Design review of a minibinder against a putative pre-16S rRNA nuclease

The target is a bacterial protein annotated as a putative pre-16S rRNA nuclease, or possibly one domain of it. Its binding site combines an exposed strand and the loop before it with a neighbouring group of helices, where hydrophobic side chains lie among lysines.

Target sequence: MSIVLGIDVGDVRVGLALSDEQRKVATPYKTVQKSQGNAEKEILTLIEQRGIDTLVVGLPLNAKGEKTEQCQKVEAFCLRLQKRASITIHFVDEHLTSEAAKERLGLSGAKAQAAHKKGLIDSVAASIILQEYLDSIR

Starting design, an 88-residue minibinder: NERELEDLMEIFGLVLFLGLLKYKRKRVDLEEKKEIYREAIENFFDEISEEEAEELFDEVAERLDRDPDKEKIVDFFKRRLREILASQ

In silico complex, binder last:
């Protein structure tokens, strides 16, 4: 099977994570800047180079499971990718997973500030999103 | 700065430890996934070579296989990464 790409779409940065070929474990991979179409370009390059056909994208639903304004931006970003690559996109509800898992990894508080500056937080968020999907298909 | 680098190394070390432990428990072949981790290390730590990142991954994975102790593994990762970065 091809590896799966996990994505945390933010306002200024996009966090990326990759699975193994057996689709069992998500790994934080990279964080890219969004400006000037850079994130789309880097993602499309990665899709081509790695033969990726499946993306897992976080969808920032609210506590009641309803779509927010940010969801529309995420969906628009995904549509731009789909116009240029043959990919299947799965959405994962970010509300249910991210804060508790981030806290278990020590990504809250003062220690997380350095990781945030380097974009590690964004890529870890993407890996949590991806891992939830991987766990759901087994 | 050095404090920020130390915090980054510790958090990445924790992420690496948990990821490798999960590979072991799910019986995923670590050799097949070395490339992903090598690239992740290169993406988050400047001035580390491909060979150095691969060696670091191998050393961490080997130690985890013998003794999956979180503190020991994270401390080892930080020490080796400091040595590698200092030799630049």
């Amino acid at each position: 099977m091809s590896i799966v790409l996990g994505i945390d779409v933010g306002d200024v940065r996009v966090g990326l994570a990759l699975s193994d070929e057996q689709r069992k474990v998500a790994t934080p991979y990279k964080t890219v800047q969004k400006s000037q179409g850079n994130a789309e370009k880097e993602i499309l390059t990665l899709i081509e180079q790695r033969g990726i056909d499946t993306l897992v994208v976080g969808l920032p639903l609210n506590a009641k499971g309803e779509k927010t304004e940010q969801c529309q931006k995420v969906e628009a970003f995904c549509l731009r990718l789909q116009k240029r690559a043959s990919i299947t996109i799965h959405f994962v509800d970010e509300h249910l997973t991210s804060e508790a898992a981030k806290e278990r990894l020590g990504l809250s508080g003062a220690k997380a500030q350095a990781a945030h500056k380097k974009g590690l937080i964004d890529s870890v968020a993407a890996s949590i999103i991806l891992q939830e999907y991987l766990d759901s298909i087994r | 700065n050095e404090r920020e680098l130390e915090d980054l190394m510790e958090i990445f070390g924790l992420v690496l430890f948990l990821g490798l432990l999960k590979y072991k428990r799910k019986r995923v072949d670590l050799e097949e996934k070395k490339e992903i981790y090598r690239e992740a290390i290169e993406n988050f730590f400047d001035e580390i070579s491909e060979e150095e990142a691969e060696e670091l991954f191998d050393e961490v994975a080997e130690r985890l296989d013998r003794d999956p102790d979180k503190e020991k593994i994270v401390d080892f990762f930080k020490r080796r990464l400091r040595e590698i970065l200092a030799s630049q």

The binder's first helix runs from the helical patch around target A115 and L120 to the loop at target K24 and V25. Its second helix follows the target strand from T27 to K30. The structures and effects on binding described here come from computational prediction, so they are plausible estimates at best and none has been measured. Each mutant is compared with the reference, meaning the best design up to that point.

L8Q replaces a first-helix leucine that rests against target A115, K118 and L120. Predicted affinity is lower, and the starting design remains the reference. The mutant cannot be placed reliably on the target, so its contacts are unknown. In this sequence, glutamine may not make up for the hydrophobic contact that leucine supplies.

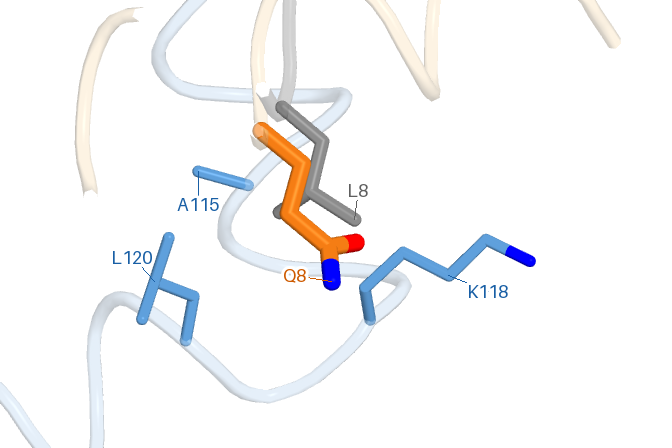
L8Q beside target A115, K118 and L120, with the old side chain in gray, the new one in orange and target residues in blue. Dashes in these pictures mark polar contacts in a single prediction; some don't hold up in repeat predictions, and the text doesn't count them.

I11L+E39M alters both helices. Binder I11 sits among target L107, K111, A115 and L120, while binder E39 hydrogen-bonds to target Y29 and forms a salt bridge with R50. The pair lowers predicted affinity and is dropped. No dependable binding mode emerges. Methionine cannot reproduce the glutamate's polar interactions, and leucine branches differently from isoleucine, so either could be responsible.

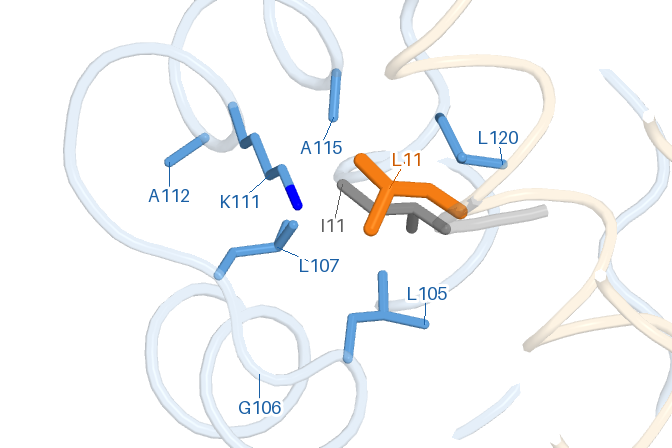
I11L among target residues including L107, K111, A115 and L120.

E10L removes a first-helix glutamate that lies against target K111 and pairs with its charge. Predicted affinity is far lower, and the position of the bound mutant is uncertain. Leucine offers the lysine no counter-charge, which suggests that an acidic residue matters at this edge of the hydrophobic patch.

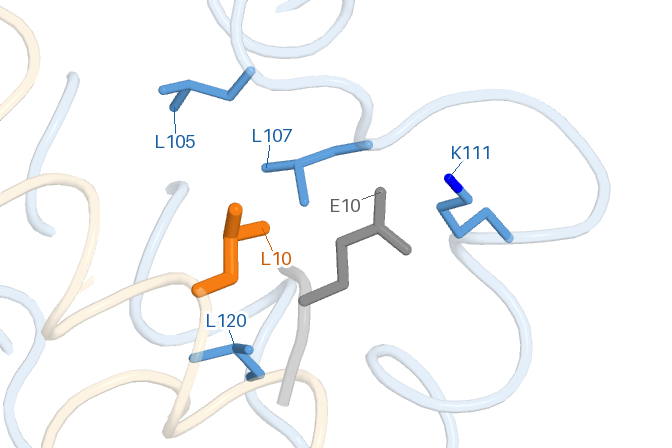
E10L overlaid on the reference pose, near target L105, L107, K111 and L120.

K33R+N43L changes two residues of the second helix. Binder K33 touches target D20, and binder N43 hydrogen-bonds to the backbone of target Y29 while contacting K30. The result is much lower predicted affinity, with no trustworthy complex to inspect. Arginine preserves the charge, whereas a leucine side chain cannot bond to the strand, making N43L the likelier cause, though it is not tested alone.

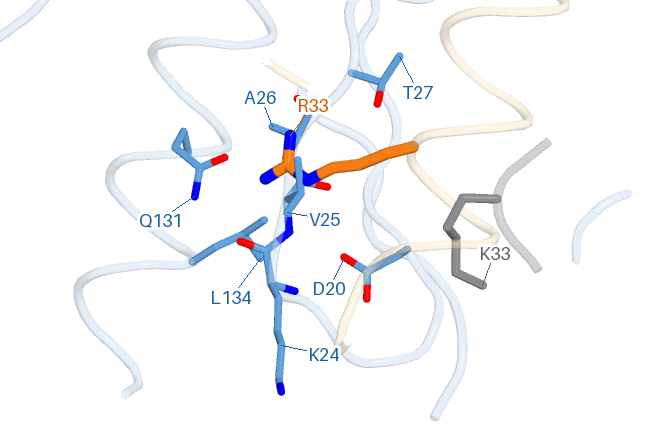
K33R overlaid on the reference pose, near target D20, K24, V25 and T27.

In F12E, a first-helix phenylalanine that leans on target L120 becomes glutamate. Predicted affinity falls sharply. The new contacts cannot be assigned, but putting a charge against a leucine probably costs both nonpolar packing and favourable interactions with water.

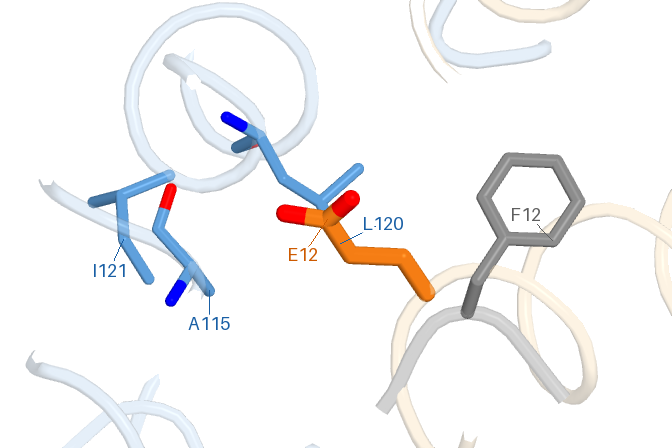
F12E overlaid on the reference pose, near target A115, L120 and I121.

E35S shortens a second-helix glutamate that only grazes target R50. Predicted affinity is about the same, and the mutation is not kept. Serine is just as marginal to that arginine. Elsewhere, binder K26 meets target V25, and binder E32 approaches the similarly charged target D20. Position 35 appears to contribute little.

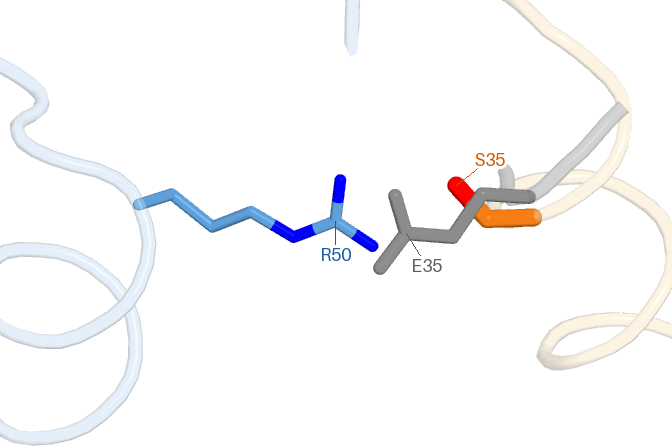
E35S beside target R50.

K26R+Y37N changes a lysine late in the first helix, which contacts target K24 and makes a backbone hydrogen bond with it, and a second-helix tyrosine that touches and hydrogen-bonds to target T27. Predicted affinity is far lower, and no reliable pose is found. Disturbing two attachments to the same stretch of target may be too costly, but the share of each mutation is unknown.

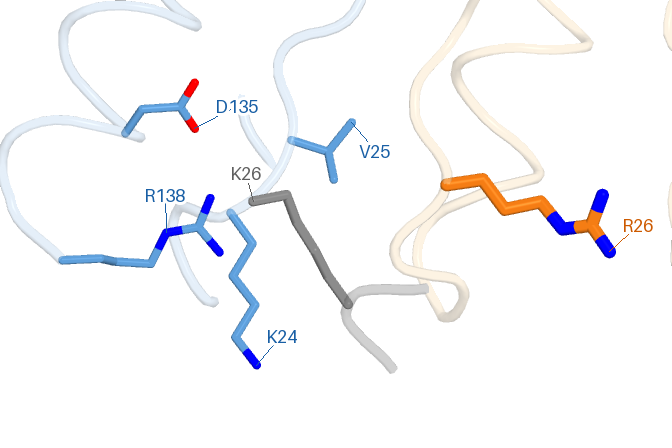
K26R overlaid on the reference pose, near target K24, V25, D135 and R138.

I11V takes one carbon from the isoleucine lying among target L107, K111, A115 and L120. Predicted affinity is higher, and this mutant becomes the reference. Valine keeps all those partners except K111. Binder K26 also gains contact with target V25, while binder F44 loses target Y29. A smaller side chain with the same branching near the backbone may fit the patch more comfortably, although the contacts alone do not explain the gain.

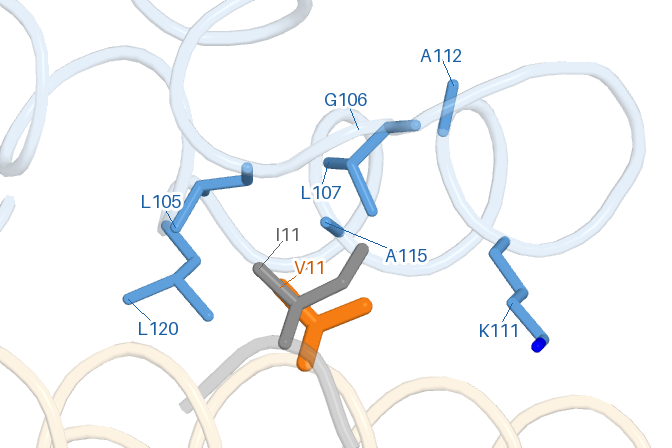
I11V among target residues including L107, K111, A115 and L120.

A40W puts tryptophan in place of a second-helix alanine that just brushes target P28 and Y29. This gives much lower predicted affinity and no well-defined complex. The alanine's light contact may reflect a narrow gap between helix and strand, with too little room for a large ring.

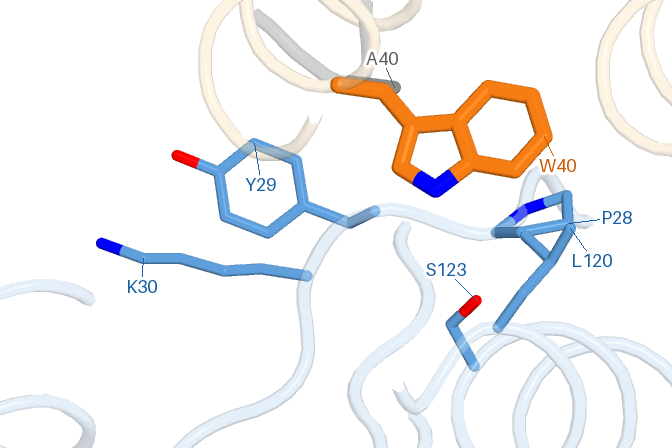
A40W near target P28, Y29, K30, L120 and S123.

V28S affects the loop between the binder's first two helices, where valine contacts target D20 and K24. Predicted affinity drops steeply, and the mutant has no dependable placement. Serine is smaller and more polar, so it may weaken the packing between the two proteins' loops or change the shape of the binder's turn.

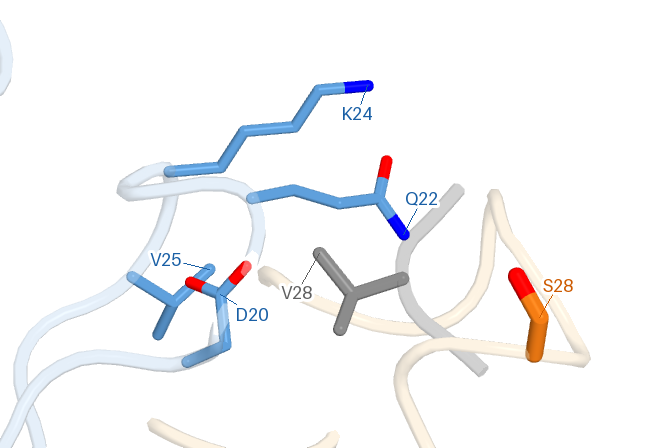
V28S overlaid on the reference pose, near target D20, Q22, K24 and V25.

L30P replaces a leucine at the start of the second helix that has no persistent target contact. Predicted affinity is essentially unchanged, so the reference still carries only I11V. Proline also stays clear of the target, though a salt bridge from binder D46 to target K118 disappears. Proline is often tolerated in the first turn of a helix, which may account for the neutral result.

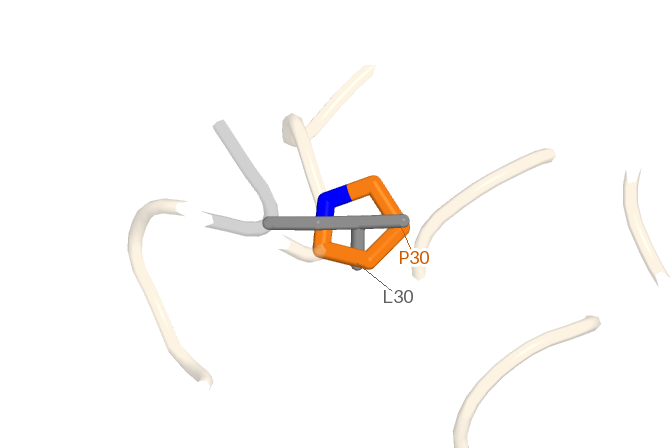
L30P on the binder, with no target residue close enough to show.

L8Q+K33Q introduces two glutamines. In the current reference, binder L8 touches target K118 and L120, and binder K33 touches target D20. Together they raise predicted affinity, and both are carried forward. Binder Q8 hydrogen-bonds to the backbone of target A114 and lies against A114 and K118, while binder Q33 stays on target D20. Salt bridges also shift: binder E35 gains one with target R50, and binder K26 and D46 lose theirs with target D135 and K118, respectively.

The new backbone bond is a plausible benefit, but L8Q alone lowers predicted affinity in the starting design. Its effect may depend on V11, one helical turn away on the binder, or K33Q may supply the gain.

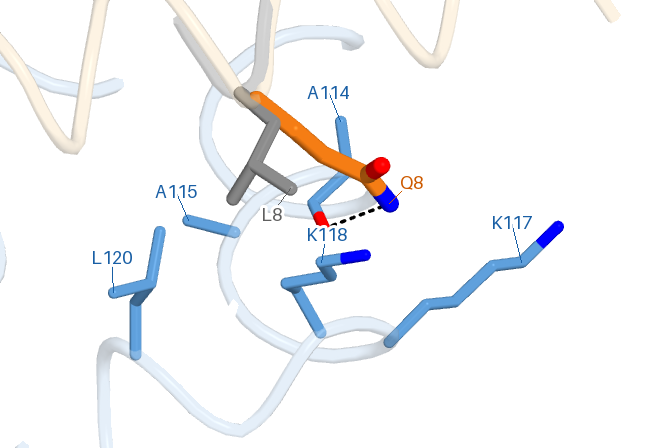
L8Q near target A114, A115, K117, K118 and L120.

G19Q adds a side chain at a first-helix glycine that makes no consistent contact with the target. Predicted affinity is higher, and the mutation joins the reference. The glutamine hydrogen-bonds to target T27 and the backbone of A26, and touches P28. Binder K22 gains hydrogen bonds to target Q131 and the A26 backbone, and binder K26 recovers its salt bridge with target D135, although some other contacts are lost. Glutamine probably helps by reaching polar groups on the strand, and it may also steady the helix, since glycine is a poor helix former.

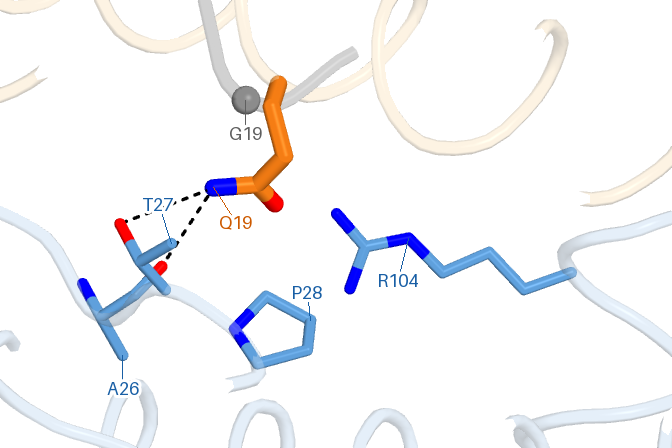
G19Q near target A26, T27, P28 and R104.

Q8L+Q19G restores two starting residues, replacing the glutamine bonded to target A114 and the one bonded to target A26 and T27. Predicted affinity is lower, so both glutamines stay. Leucine returns to target K118 and L120, glycine has no lasting contact, and binder K22 loses its bond to the target A26 backbone. This agrees with a useful polar network around binder Q19, but it does not establish a separate benefit for Q8.

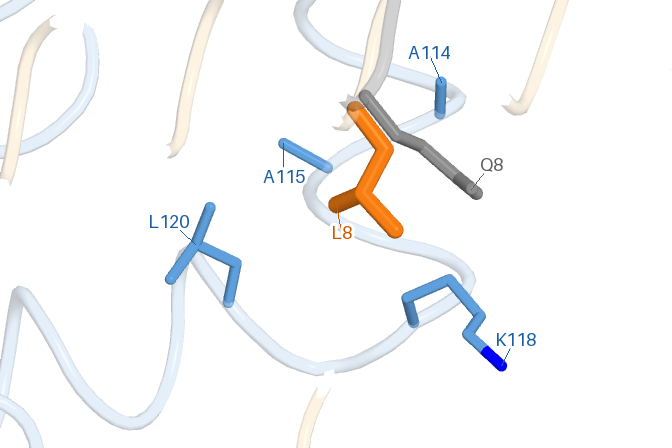
Q8L near target A114, A115, K118 and L120.

K22W replaces the first-helix lysine that touches target V25, bonds to Q131 and the A26 backbone, and sits near the positive charge of target R104. The mutant has far lower predicted affinity. Tryptophan contacts target V25 and Q131 and still hydrogen-bonds to the latter, but the bond to the strand backbone is gone. That loss, or the ring's bulk, seems to outweigh any relief of charge repulsion.

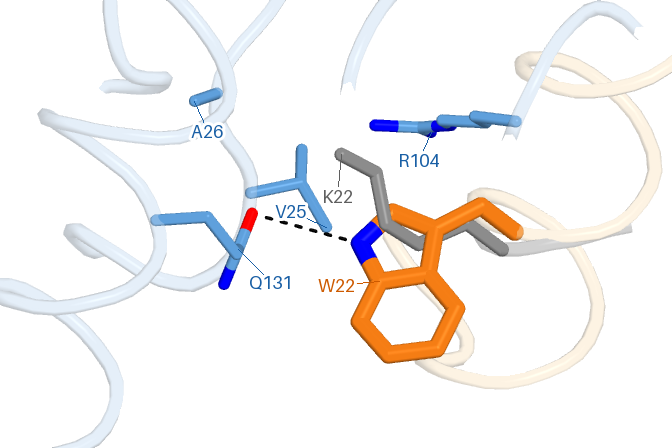
K22W near target V25, A26, R104 and Q131.

E32Y+A40P makes two mutations in the second helix. Binder E32 lies against the acidic target residues D20 and E21 and bonds to the E21 backbone, while binder A40 now rests on target Y29. Predicted affinity is much lower, with no reliable bound structure. Proline this far into a helix is likely to distort it, though removing the glutamate's hydrogen bond could contribute too.

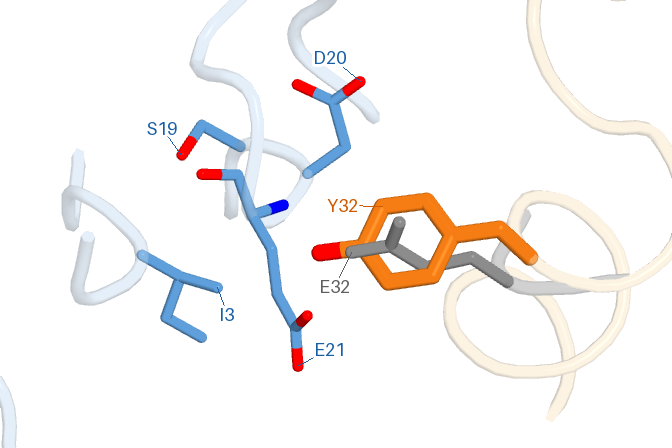
E32Y overlaid on the reference pose, near target I3, S19, D20 and E21.

Y37N, this time alone, replaces a second-helix tyrosine that no longer holds a stable target contact in the reference. Predicted affinity rises, making this mutant the reference. Asparagine only skims target T27, but binder Q19 now settles against T27 in place of P28. Binder V15 also reaches target V124, and binder F44 reaches target S123. With Q19 bonding to the strand, the large tyrosine may be dispensable, and removing it may let other residues sit closer. The earlier loss with K26R+Y37N could therefore reflect either K26R or a background in which the tyrosine still makes its hydrogen bond.

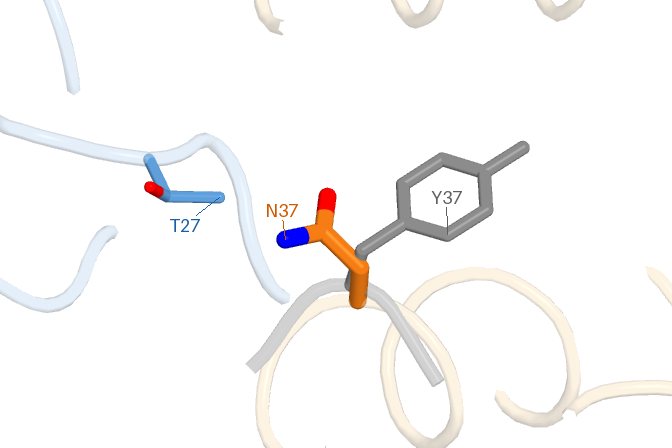
Y37N beside target T27.

A40L enlarges the alanine resting on target Y29. Predicted affinity is far lower, and alanine is retained. Leucine contacts target P28 instead, binder F44 leaves target S123, and binder E4 and Q8 lose, respectively, a contact and a hydrogen bond with target A114. Such distant changes suggest that extra bulk shifts the whole binder, in keeping with the result for tryptophan.

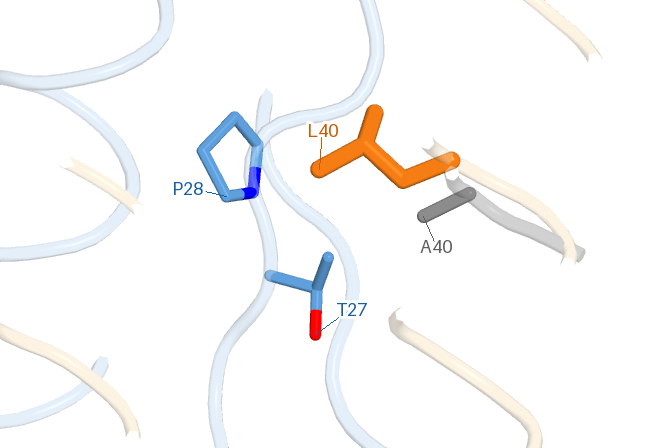
A40L near target T27 and P28, with the reference binder overlaid on the mutant's pose.

L14P replaces a leucine in the middle of the first helix that contacts target L105. Predicted affinity falls a long way, and the reference stands. Proline makes no sustained target contact, binder D7 loses target K111, and binder E4 and Q8 lose interactions with target A114. Beyond removing a hydrophobic contact, proline probably bends the helix and displaces its opening turns.

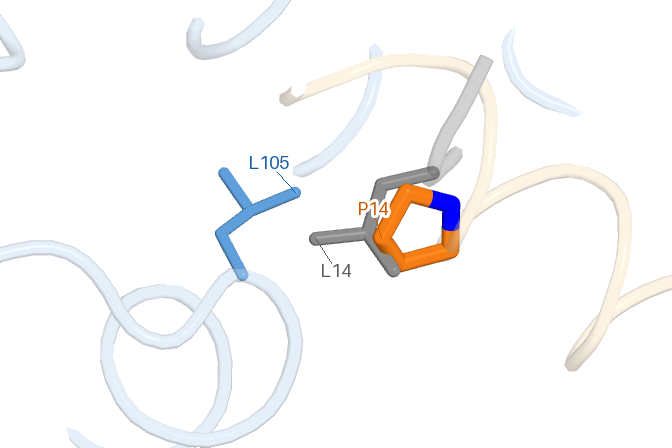
L14P beside target L105.

The best design overall is L8Q+I11V+G19Q+K33Q+Y37N. Its predicted affinity is far higher than that of the starting design, and its interface is modelled with confidence.

Final sequence: NERELEDQMEVFGLVLFLQLLKYKRKRVDLEEQKEINREAIENFFDEISEEEAEELFDEVAERLDRDPDKEKIVDFFKRRLREILASQ

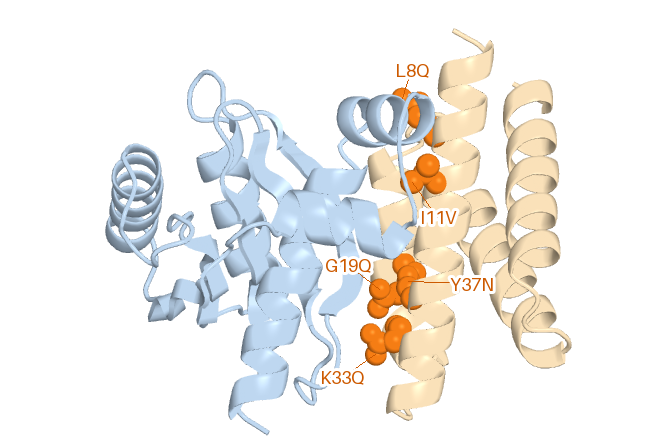
The final complex, with the target in pale blue, the binder in pale orange and the side chains that differ from the start as orange spheres.

On the target's helical patch, the predictions favor a continuous binder helix with a nonpolar face. Binder V11, F12, L14 and V15 cover target L105, L107, A115, L120 and V124, with valine preferred to isoleucine at position 11. Acidic residues suit the rim, where binder E4 and E10 pair with target K117 and K111, though only E10 is tested. Glutamine at binder position 8 can bond to the target A114 backbone, but its value is uncertain and may depend on its neighbours.

Along the target's strand and loop, they favor hydrogen-bonding side chains and a close fit. Binder Q19 and K22 engage the target A26 backbone, binder Q19 and Y23 bond to target T27, and binder E39 and N43 bond to target Y29. Binder V28, I36 and F44 supply the surrounding packing. Binder position 40 is best left as alanine, and position 37 does better with asparagine than tyrosine in a design carrying Q19.

The predictions argue against a negative charge at binder position 12, leucine in place of the acid at 10, a bulky aromatic at 22, a small polar residue at 28, large side chains at 40, and proline in the body of either contacting helix. Positions 30 and 35 tolerate the mutations tried and appear to offer more freedom.